# Fitting an antibody to a methionine-rich helical surface

How do you grip a surface that mixes greasy side chains with polar groups? This site offers flexible methionines and a phenylalanine alongside amides, lysines and glycine backbone. Covering nonpolar surface is generally favorable, but a polar group stripped of its water needs a new partner.

The target is an Asn/Gln amidotransferase domain-containing protein from Sterolibacteriaceae, and the binder is an antibody Fv. All structures and binding effects here are computational predictions, with no experimental measurements behind them.

Target: MAYSIDSKVGELLDNAAPRAVIDNLMPELATNPQIGMARGMSLKMIAGFSGGKITKEMLAAVNDELQKL

Starting Fv: VH: QVQLPESGPRLVKPSETLSLTCSVSGESITNDFYQWTWIRQHPGKGLEWIGNIYHSGTANYSPSLKTRLTISIDTSKNQFYLRLNSATAADTAVYYCARFKLEPENETKLTSGLDVWGQGTTVTVSS VL: DIVMTQSPLSLPVTPGEPASISCRSSQSLLGLLNFDSLDWYLQKPGQSPQLLIYLASNRASGVPDRFSGSGSGTYFTLKISRVEAEDVGVYYCMQSVQFPFTFGQGTKVEIK

The two are predicted to dock like this:
Amino acid sequence: MAYSIDSKVGELLDNAAPRAVIDNLMPELATNPQIGMARGMSLKMIAGFSGGKITKEMLAAVNDELQKL
Amino acid sequence: QVQLPESGPRLVKPSETLSLTCSVSGESITNDFYQWTWIRQHPGKGLEWIGNIYHSGTANYSPSLKTRLTISIDTSKNQFYLRLNSATAADTAVYYCARFKLEPENETKLTSGLDVWGQGTTVTVSS
Amino acid sequence: DIVMTQSPLSLPVTPGEPASISCRSSQSLLGLLNFDSLDWYLQKPGQSPQLLIYLASNRASGVPDRFSGSGSGTYFTLKISRVEAEDVGVYYCMQSVQFPFTFGQGTKVEIK
């Protein structure tokens, strides 16, 4: 399966391989109490609403690892 | 028009399982932005969120009920369910199903909240 | 759990006059998406609750302009600019920043 920052965060969290990428590269996001409520949003969308907490650099790093899966 | 009728037995004996069904009509239960939600209201009291489920089957439960509570979903029937084991008189309440939405409208705006509610069903737990 | 505290718990009103209800949370309701995840609901006598305001200040579809929400962080206010007889019922605030979602105790608005 192909994963990216355009994948829905619910899909990234529910599958072991992309979940491990999120846990490793974005540990504060993985533990955020609100992340489960935004399951239908892509990681890219969440970053857009985050007020800069999720940077373009963080997204690029995550995307690179997700696309290797 | 989206409607969320609740159904199930109105009288439950102590120690038995309280089981309710929410039937979703007017739309598909399969939506990534929705949390299919159970809320209850004890006689003369306020509202209590008790849990939810996403169409994927992922569920979240109120900590006070977690050991006794199961919420499940059947997307082919467009229904989601509440099971509360080991019922006591303290579980006597009106039970509502509701839709919680958290959905982007555009790049800067979200719509959110429990925007559709069922009519509620009264469950009495009594000998 | 986030504790939501409403004030007042009972609010007798005269039609045509303004009304105001406050809601305090035990911790900030500003979430990951940079919005205060605070809703207001009205439960009219004998009815299911209905959404009035979401994300602190947005009116839900079909809600009259006389209802407005404001506040941020831990303190929020619902205002009714001119109360009408149909506005009676119990008003609840609710946080949705984290599970479990929690409601305030309710404010009963009634005509005096």
């Amino acid at each position: 399966m192909a994963y990216s920052i355009d994948s829905k965060v619910g899909e990234l969290l529910d599958n072991a391989a992309p979940r491990a990428v999120i846990d490793n590269l974005m540990p504060e996001l993985a533990t955020n109490p609100q992340i489960g409520m935004a399951r239908g949003m892509s990681l890219k969308m969440i970053a857009g609403f985050s007020g800069g907490k999720i940077t373009k650099e963080m997204l690029a790093a995550v995307n690179d690892e997700l696309q290797k899966l | 028009q989206v409607q969320l009728p609740e159904s199930g037995p109105r009288l439950v004996k102590p120690s038995e399982t309280l089981s309710l069904t929410c039937s979703v009509s007017g739309e598909s239960i399969t939506n990534d932005f929705y949390q299919w939600t159970w809320i209850r209201q004890h006689p003369g009291k306020g509202l209590e969120w008790i849990g939810n489920i996403y169409h994927s089957g992922t569920a979240n439960y109120s900590p006070s009920l977690k050991t006794r509570l199961t919420i499940s979903i059947d997307t082919s029937k467009n229904q989601f369910y509440l099971r509360l084991n080991s019922a006591t008189a303290a579980d006597t309440a009106v039970y509502y199903c509701a839709r919680f939405k958290l959905e982007p409208e555009n790049e800067t705006k979200l719509t959110s909240g429990l925007d559709v509610w069922g009519q509620g069903t009264t469950v009495t737990v009594s000998s | 759990d986030i504790v939501m505290t409403q004030s007042p718990l009972s609010l007798p009103v005269t039609p045509g006059e303004p009304a105001s209800i406050s809601c305090r949370s035990s911790q900030s309701l500003l979430g990951l998406l940079n919005f205060d995840s605070l809703d207001w609901y009205l439960q009219k006598p004998g009815q299911s609750p209905q959404l009035l305001i979401y994300l602190a200040s947005n009116r839900a579809s079909g809600v009259p302009d006389r209802f407005s929400g404001s506040g941020s962080g831990t303190y929020f206010t619902l205002k009714i600019s001119r109360v009408e007889a149909e506005d009676v019922g119990v008003y609840y605030c609710m946080q949705s920043v984290q599970f479990p979602f929690t409601f305030g105790q309710g404010t009963k608005v009634e005509i005096k």

Numbering is sequential along each chain. Antibody residues carry HC (heavy chain) or LC (light chain); all others belong to the target.

Initially, CDR-L1 lies along the target's Gln34, Ile46 and Phe49, CDR-L3 meets Met37, CDR-H3 covers Met37, Met41 and Phe49, and CDR-H1 reaches Lys8 and Gly40. Each variant is built on and compared with the parent, meaning the best design so far.

## HC threonine 58 to lysine, LC leucine 33 to phenylalanine

Relative to the starting Fv, this pair is predicted to favor complex formation. In CDR-L1, LC Phe33 keeps the leucine's contacts with Met41, Ile46 and Phe49 and adds Ala38, though a backbone hydrogen bond to Gln34 goes. Nearby, LC Asn34 gains a backbone bond to Phe49. HC position 58, in CDR-H2, goes from marginal contact to nothing lasting, so the ring filling a nonpolar patch is the likelier cause. Both changes carry forward.

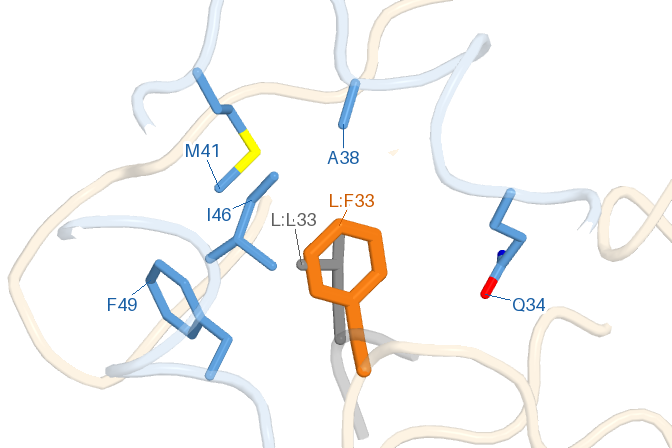
LC leucine 33 to phenylalanine, with the old side chain gray, the new one orange, and target Gln34, Ala38, Met41, Ile46 and Phe49 blue. Throughout, dashed lines are the polar contacts of just the one model drawn; the description keeps to bonds found in a majority of the models.

## HC glutamate 107 to isoleucine, LC glycine 31 to histidine

In silico, these changes should lower affinity. HC position 107, in CDR-H3, only grazes Phe49 either way. In CDR-L1, LC Gly31 had a backbone hydrogen bond to Lys53, whereas the histidine leans on Gln34, perhaps a poorer way to seat the loop. The parent stays.

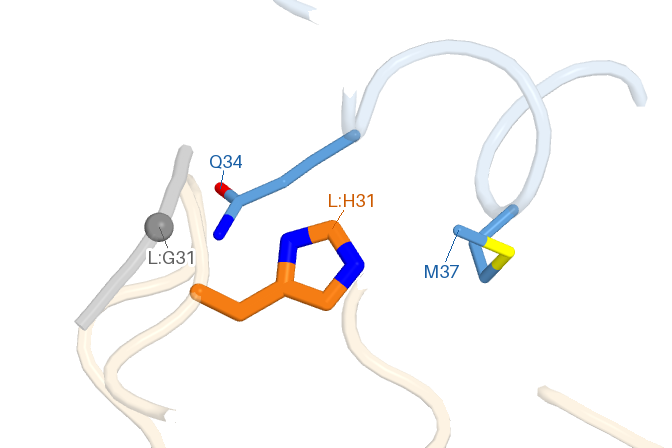
LC glycine 31 to histidine, with target Gln34 and Met37.

## HC aspartate 32 to asparagine, HC leucine 102 to serine

Let's talk about this pair: it badly hurts predicted binding. In CDR-H1, HC Asn32 replaces the salt bridge to Lys8 with a hydrogen bond. In CDR-H3, HC Ser102 hardly reaches the Met37 that leucine covered, and LC Phe99 loses Met37 too. Either the missing charge or the missing nonpolar bulk could be responsible, and both changes are dropped.

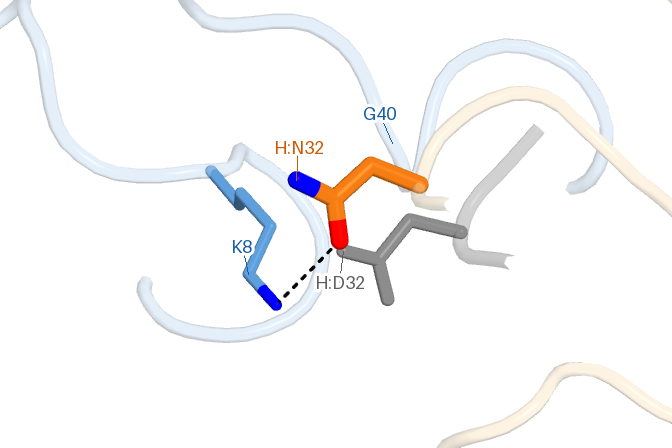
HC aspartate 32 to asparagine, with target Lys8 and Gly40.

## HC leucine 102 to isoleucine, LC leucine 32 to proline, LC phenylalanine 99 to tyrosine

Against the parent, this trio seems to disfavor the modelled complex and is set aside. LC Pro32, in CDR-L1, gives up Leu29, Ile46 and the backbone bond to Gln34. Proline is short and has no backbone NH, which may explain that. HC Ile102 shifts from Met37 to Ala38, while LC Tyr99, in CDR-L3, stays on Met37.

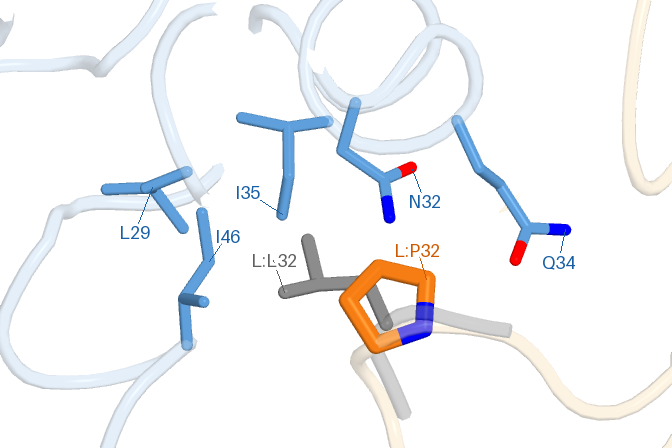
LC leucine 32 to proline, with target Leu29, Asn32, Gln34, Ile35 and Ile46.

## HC glutamate 107 to methionine, LC phenylalanine 99 to tyrosine

In silico, affinity should hardly change, so the parent stands. HC Met107 still just skims Phe49, and LC Tyr99 keeps a ring on Met37, suggesting the tyrosine was not the previous variant's main problem. The LC Gly31 bond to Lys53 disappears, so that bond alone seems dispensable.

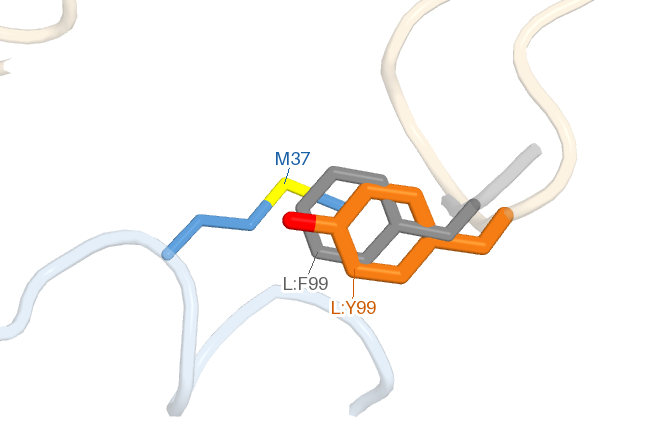
LC phenylalanine 99 to tyrosine, with target Met37.

## HC leucine 110 to histidine, LC asparagine 34 to aspartate

These two hurt predicted binding severely and are discarded. In CDR-H3, HC His110 leaves Met41 and Phe49 for Met37, and HC Pro104 loses the same two partners. LC Asp34 gives up the backbone bond to Phe49 and the contact with Gly51. Added polarity on both sides of Phe49 plausibly loosens this whole region.

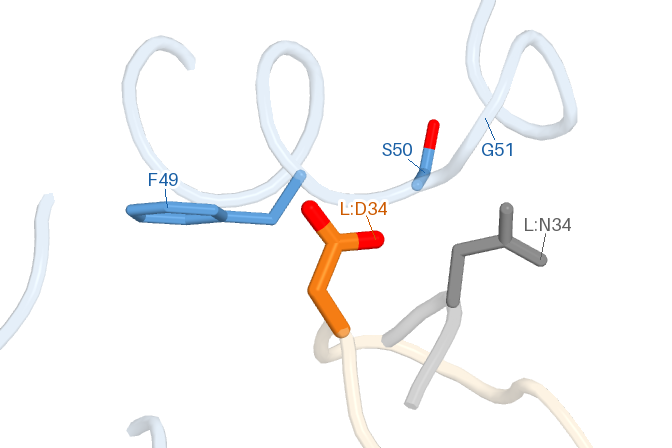
LC asparagine 34 to aspartate, with target Phe49, Ser50 and Gly51.

## LC leucine 32 to asparagine, LC phenylalanine 33 to methionine

Relative to the parent, this pair is predicted to disfavor the complex and is not kept. LC Met33 retains the ring's partners and adds Gln34. LC Asn32 hydrogen-bonds to the target's Asn32 but abandons Leu29, Ile35 and Ile46. The new polar bond probably cannot repay the lost hydrophobic burial.

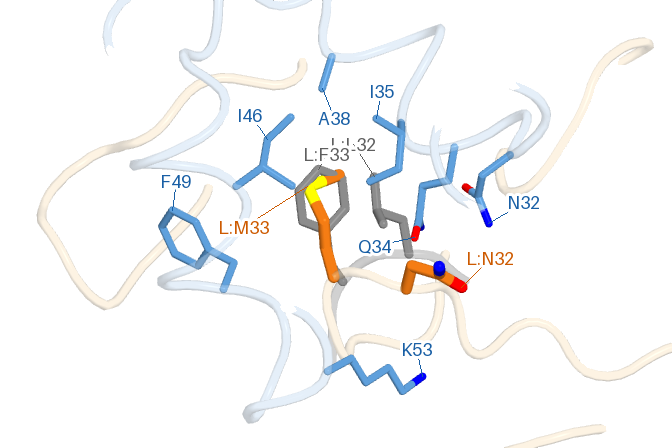
LC leucine 32 to asparagine and phenylalanine 33 to methionine, with target Asn32, Gln34, Ile35, Ala38, Ile46, Phe49 and Lys53.

## HC phenylalanine 33 to asparagine, HC leucine 102 to phenylalanine, LC phenylalanine 101 to leucine

Computed affinity should stay about level, leaving the parent in place. HC Asn33, in CDR-H1, keeps Gly40 but loses Met41, while HC Phe102 spreads from Met37 onto Ala38 and Met41. In CDR-L3, LC Leu101 still meets Met37. One ring may be making up for the removal of another.

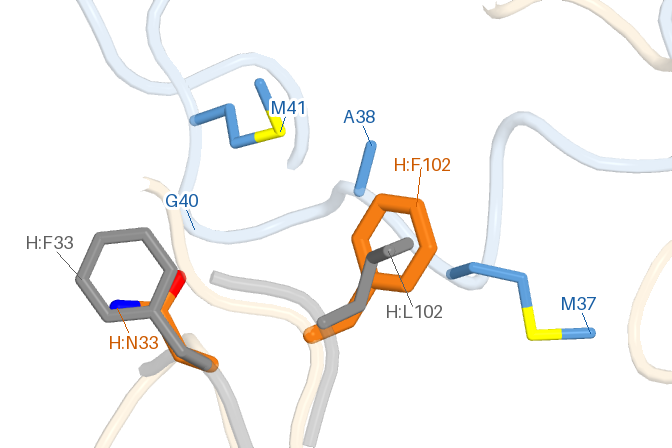
HC leucine 102 to phenylalanine and phenylalanine 33 to asparagine, with target Met37, Ala38, Gly40 and Met41.

## HC leucine 110 to arginine, LC glutamine 98 to valine

Here predicted binding suffers greatly, and neither change survives. LC position 98, in CDR-L3, touches Pro33 before and after. HC Arg110 keeps Phe49 but loses Met41, and CDR-L1 lets go of its backbone bonds to Phe49 and Lys53. A long, charged side chain is probably a poor match for this nonpolar spot.

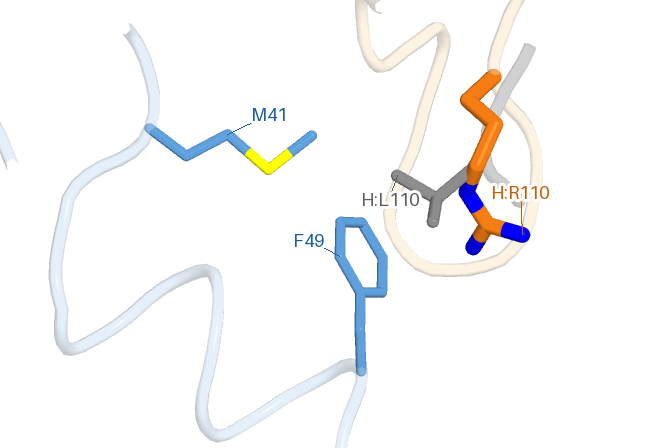
HC leucine 110 to arginine, with target Met41 and Phe49.

## HC aspartate 32 to tryptophan, LC glycine 31 to valine, LC serine 96 to threonine

Compared with the parent, predicted complex formation seems unaffected, so nothing carries over. HC Trp32 forfeits the salt bridge but lies against Lys8, Glu11 and Gly40. LC Val31 loses the Lys53 bond, and LC position 96, in CDR-L3, remains peripheral. The salt bridge looks replaceable, which points toward HC Ser102 in the earlier large loss.

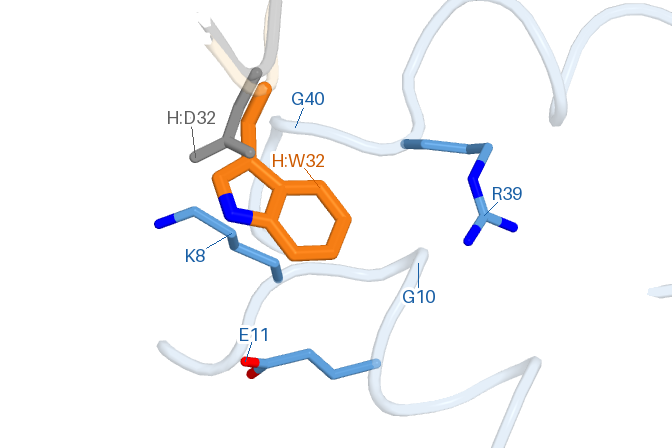
HC aspartate 32 to tryptophan, with target Lys8, Gly10, Glu11, Arg39 and Gly40.

## HC phenylalanine 33 to glutamate, LC phenylalanine 33 to aspartate

In silico, this pair should lower affinity drastically, and it is rejected. No reliable bound arrangement emerges, so the new contacts are unknown. In the parent both rings touch Met41, and the LC ring also covers Ala38, Ile46 and Phe49. Burying carboxylates there would presumably cost hydration with no opposite charge in return.

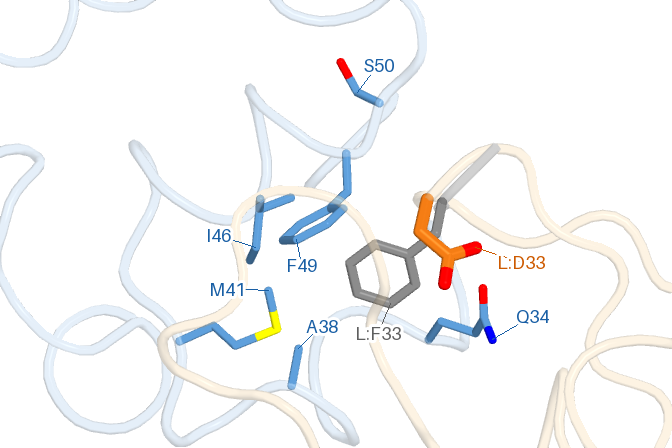
LC phenylalanine 33 to aspartate, overlaid on the parent's pose, with target Gln34, Ala38, Met41, Ile46, Phe49 and Ser50.

## LC glycine 31 to arginine, LC leucine 32 to phenylalanine

Take these two neighbors: they help predicted binding. LC Phe32 keeps Leu29, Ile35 and Ile46, extends to Ser50, Lys53 and Ile54, and now forms backbone bonds to Lys53 as well as Gln34. LC Arg31 preserves the glycine's backbone bond to Lys53. The ring seems to fill this hydrophobic recess more completely, though arginine may contribute. This becomes the parent.

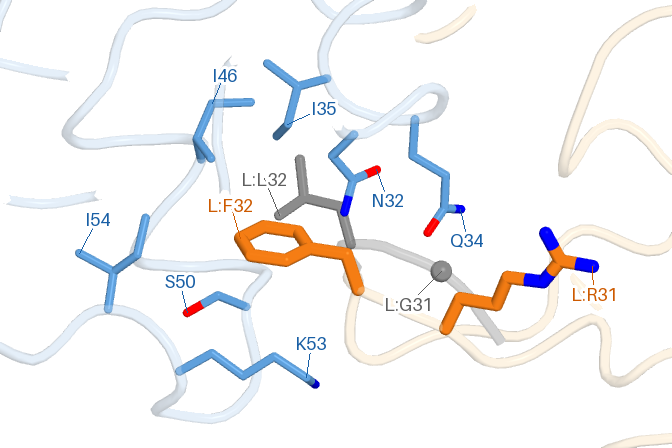
LC leucine 32 to phenylalanine and glycine 31 to arginine, with target Asn32, Gln34, Ile35, Ile46, Ser50, Lys53 and Ile54.

## HC glutamine 35 to histidine, HC phenylalanine 100 to tyrosine, LC arginine 31 to asparagine

Relative to the new parent, these changes seem to disfavor the modelled complex and are dropped. Neither HC His35 (CDR-H1) nor HC Tyr100 (CDR-H3) makes lasting target contact. LC Asn31 swaps the Lys53 bond for contact with Gln34, as histidine did, and LC Asn34 loses its bond to Phe49. A displaced CDR-L1 is one possible explanation.

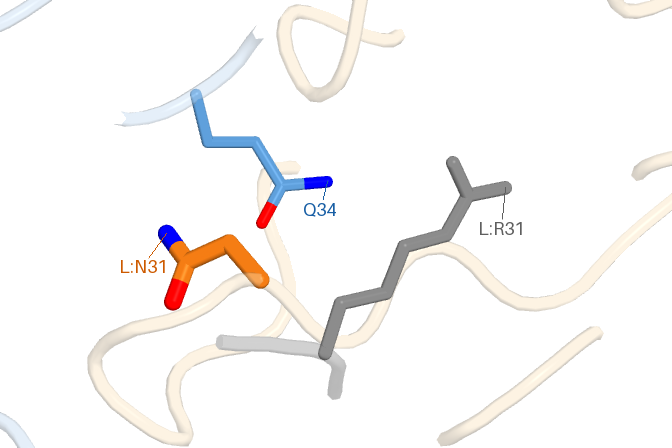
LC arginine 31 to asparagine, with target Gln34.

## HC aspartate 32 to glutamine, HC phenylalanine 33 to threonine

In silico, this pair should not appreciably alter affinity, and the parent remains. HC Gln32 exchanges the Lys8 salt bridge for a backbone bond to Arg39. HC Thr33 keeps Gly40 and trades Met41 for Arg39. This edge of the interface apparently has several workable arrangements.

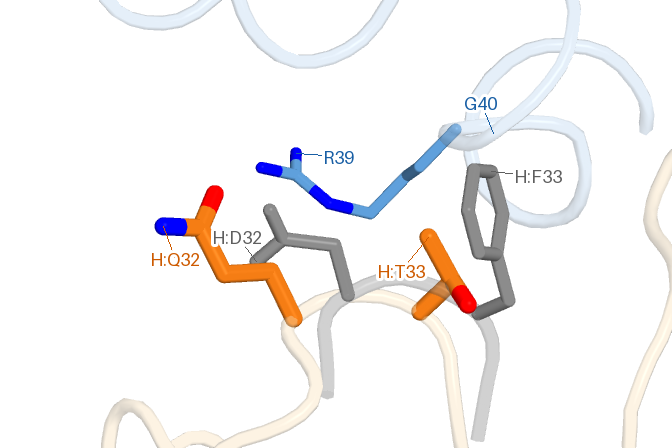
HC phenylalanine 33 to threonine and aspartate 32 to glutamine, with the parent overlaid on the new pose beside target Arg39 and Gly40.

## LC phenylalanine 32 to leucine, LC phenylalanine 33 to leucine

Consider restoring both leucines: it hurts predicted binding. LC Leu32 loses Ile35, Ser50 and Lys53, and LC Leu33 retreats from Ala38, Ile46 and Phe49 to touch only Gln34. With LC Arg31 and HC Lys58 still present, this test shows that the two rings matter as a pair, probably through their size and shape. They stay.

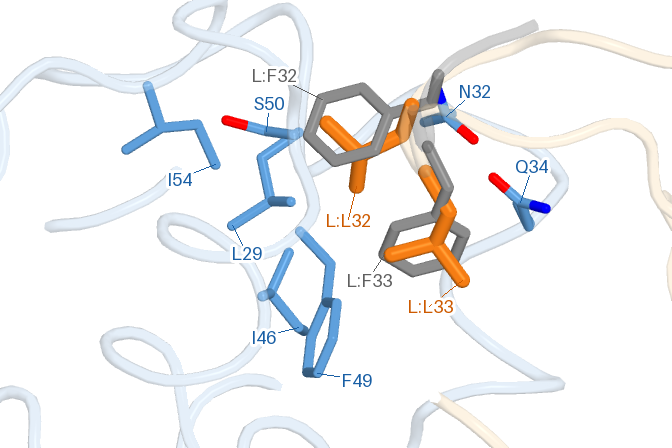
LC phenylalanines 32 and 33 to leucine, with target Leu29, Asn32, Gln34, Ile46, Phe49, Ser50 and Ile54.

## HC tyrosine 54 to isoleucine, HC threonine 108 to glutamine, HC leucine 110 to isoleucine

Against the parent, this trio is predicted to favor complex formation, and all three carry forward. HC Ile110 holds Met41 and Phe49 as leucine did. HC position 54 (CDR-H2) loses its faint contact with Gly36 and Met37, and HC position 108 (CDR-H3) still only brushes Phe49. LC Asn34 and LC Phe35 now close against Phe49, hinting at a snugger fit, but the contacts don't reveal which change is responsible.

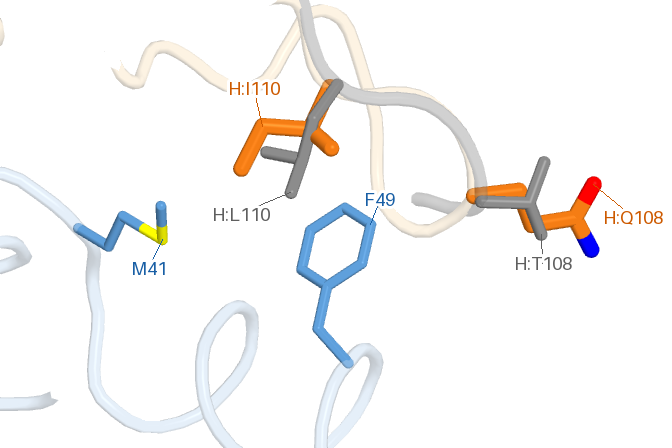
HC leucine 110 to isoleucine and threonine 108 to glutamine, with target Met41 and Phe49.

## HC asparagine 106 to arginine, LC valine 97 to tyrosine

Computed affinity should fall sharply with this pair, so the parent is retained. In CDR-H3, HC Arg106 loses the asparagine's light touch on Met45 and Phe49. In CDR-L3, LC Tyr97 keeps Gln34 and adds Pro33, while LC Asn34 and LC Phe35 lose their close fit against Phe49. Extra bulk may shift the antibody, although the contacts only partly explain so large a drop.

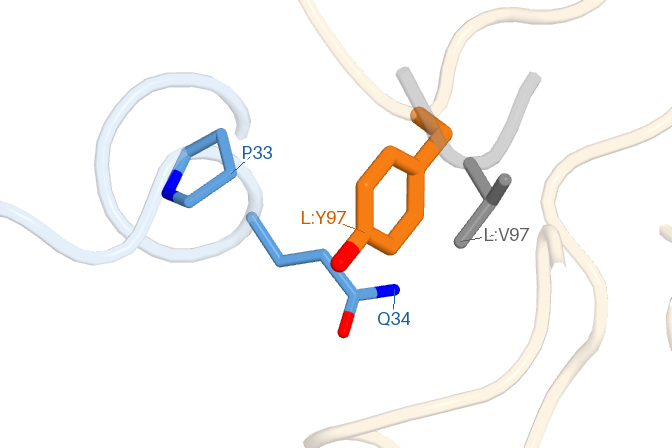
LC valine 97 to tyrosine, with target Pro33 and Gln34.

## LC phenylalanine 33 to tyrosine, LC asparagine 34 to glutamine, LC phenylalanine 101 to serine

These three hurt predicted binding and are not adopted. LC Tyr33 hydrogen-bonds to the Gln34 backbone but leaves Ala38 and Ile46, and LC Ser101 no longer reaches Met37. LC Gln34 preserves the backbone bond to Phe49. Again, nonpolar contact seems to be worth more than the hydrogen bond gained.

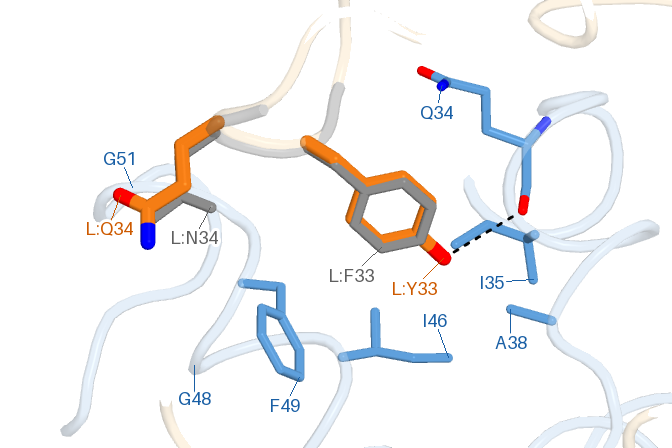
LC phenylalanine 33 to tyrosine and asparagine 34 to glutamine, with target Gln34, Ile35, Ala38, Ile46, Gly48, Phe49 and Gly51.

## What this target wants

The best design carries HC Ile54, Lys58, Gln108 and Ile110 with LC Arg31, Phe32 and Phe33. It is predicted to bind far better than the starting Fv, with a confidently modelled interface.

Final Fv: VH: QVQLPESGPRLVKPSETLSLTCSVSGESITNDFYQWTWIRQHPGKGLEWIGNIIHSGKANYSPSLKTRLTISIDTSKNQFYLRLNSATAADTAVYYCARFKLEPENEQKITSGLDVWGQGTTVTVSS VL: DIVMTQSPLSLPVTPGEPASISCRSSQSLLRFFNFDSLDWYLQKPGQSPQLLIYLASNRASGVPDRFSGSGSGTYFTLKISRVEAEDVGVYYCMQSVQFPFTFGQGTKVEIK

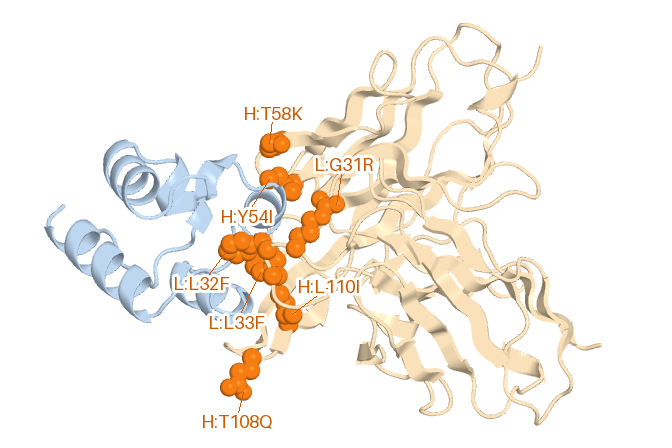
The final complex, with the target pale blue, the antibody pale orange, and side chains that differ from the start as orange spheres.

Above all, the predictions favor two phenylalanines in CDR-L1: LC Phe32 among the target's Leu29, Ile35, Ile46 and Ile54, and LC Phe33 over Ala38, Ile46 and Phe49. Backbone hydrogen bonds to Gln34, Phe49 and Lys53 accompany them, with arginine at LC position 31 and asparagine at LC position 34 in the best design.

They also favor isoleucine or leucine at HC position 110, covering Met41 and Phe49 beside HC Pro104. Met37 prefers substantial nonpolar neighbors: leucine or phenylalanine at HC position 102 and LC position 101, and an aromatic ring at LC position 99. HC positions 32 and 33 are more forgiving, and the Lys8 salt bridge appears optional.

Since changes come in groups, individual assignments remain inferences. Still, the predictions consistently advise against charges on the Met41 and Phe49 patch, small polar residues beside Met37, and giving up hydrophobic contact to gain a hydrogen bond.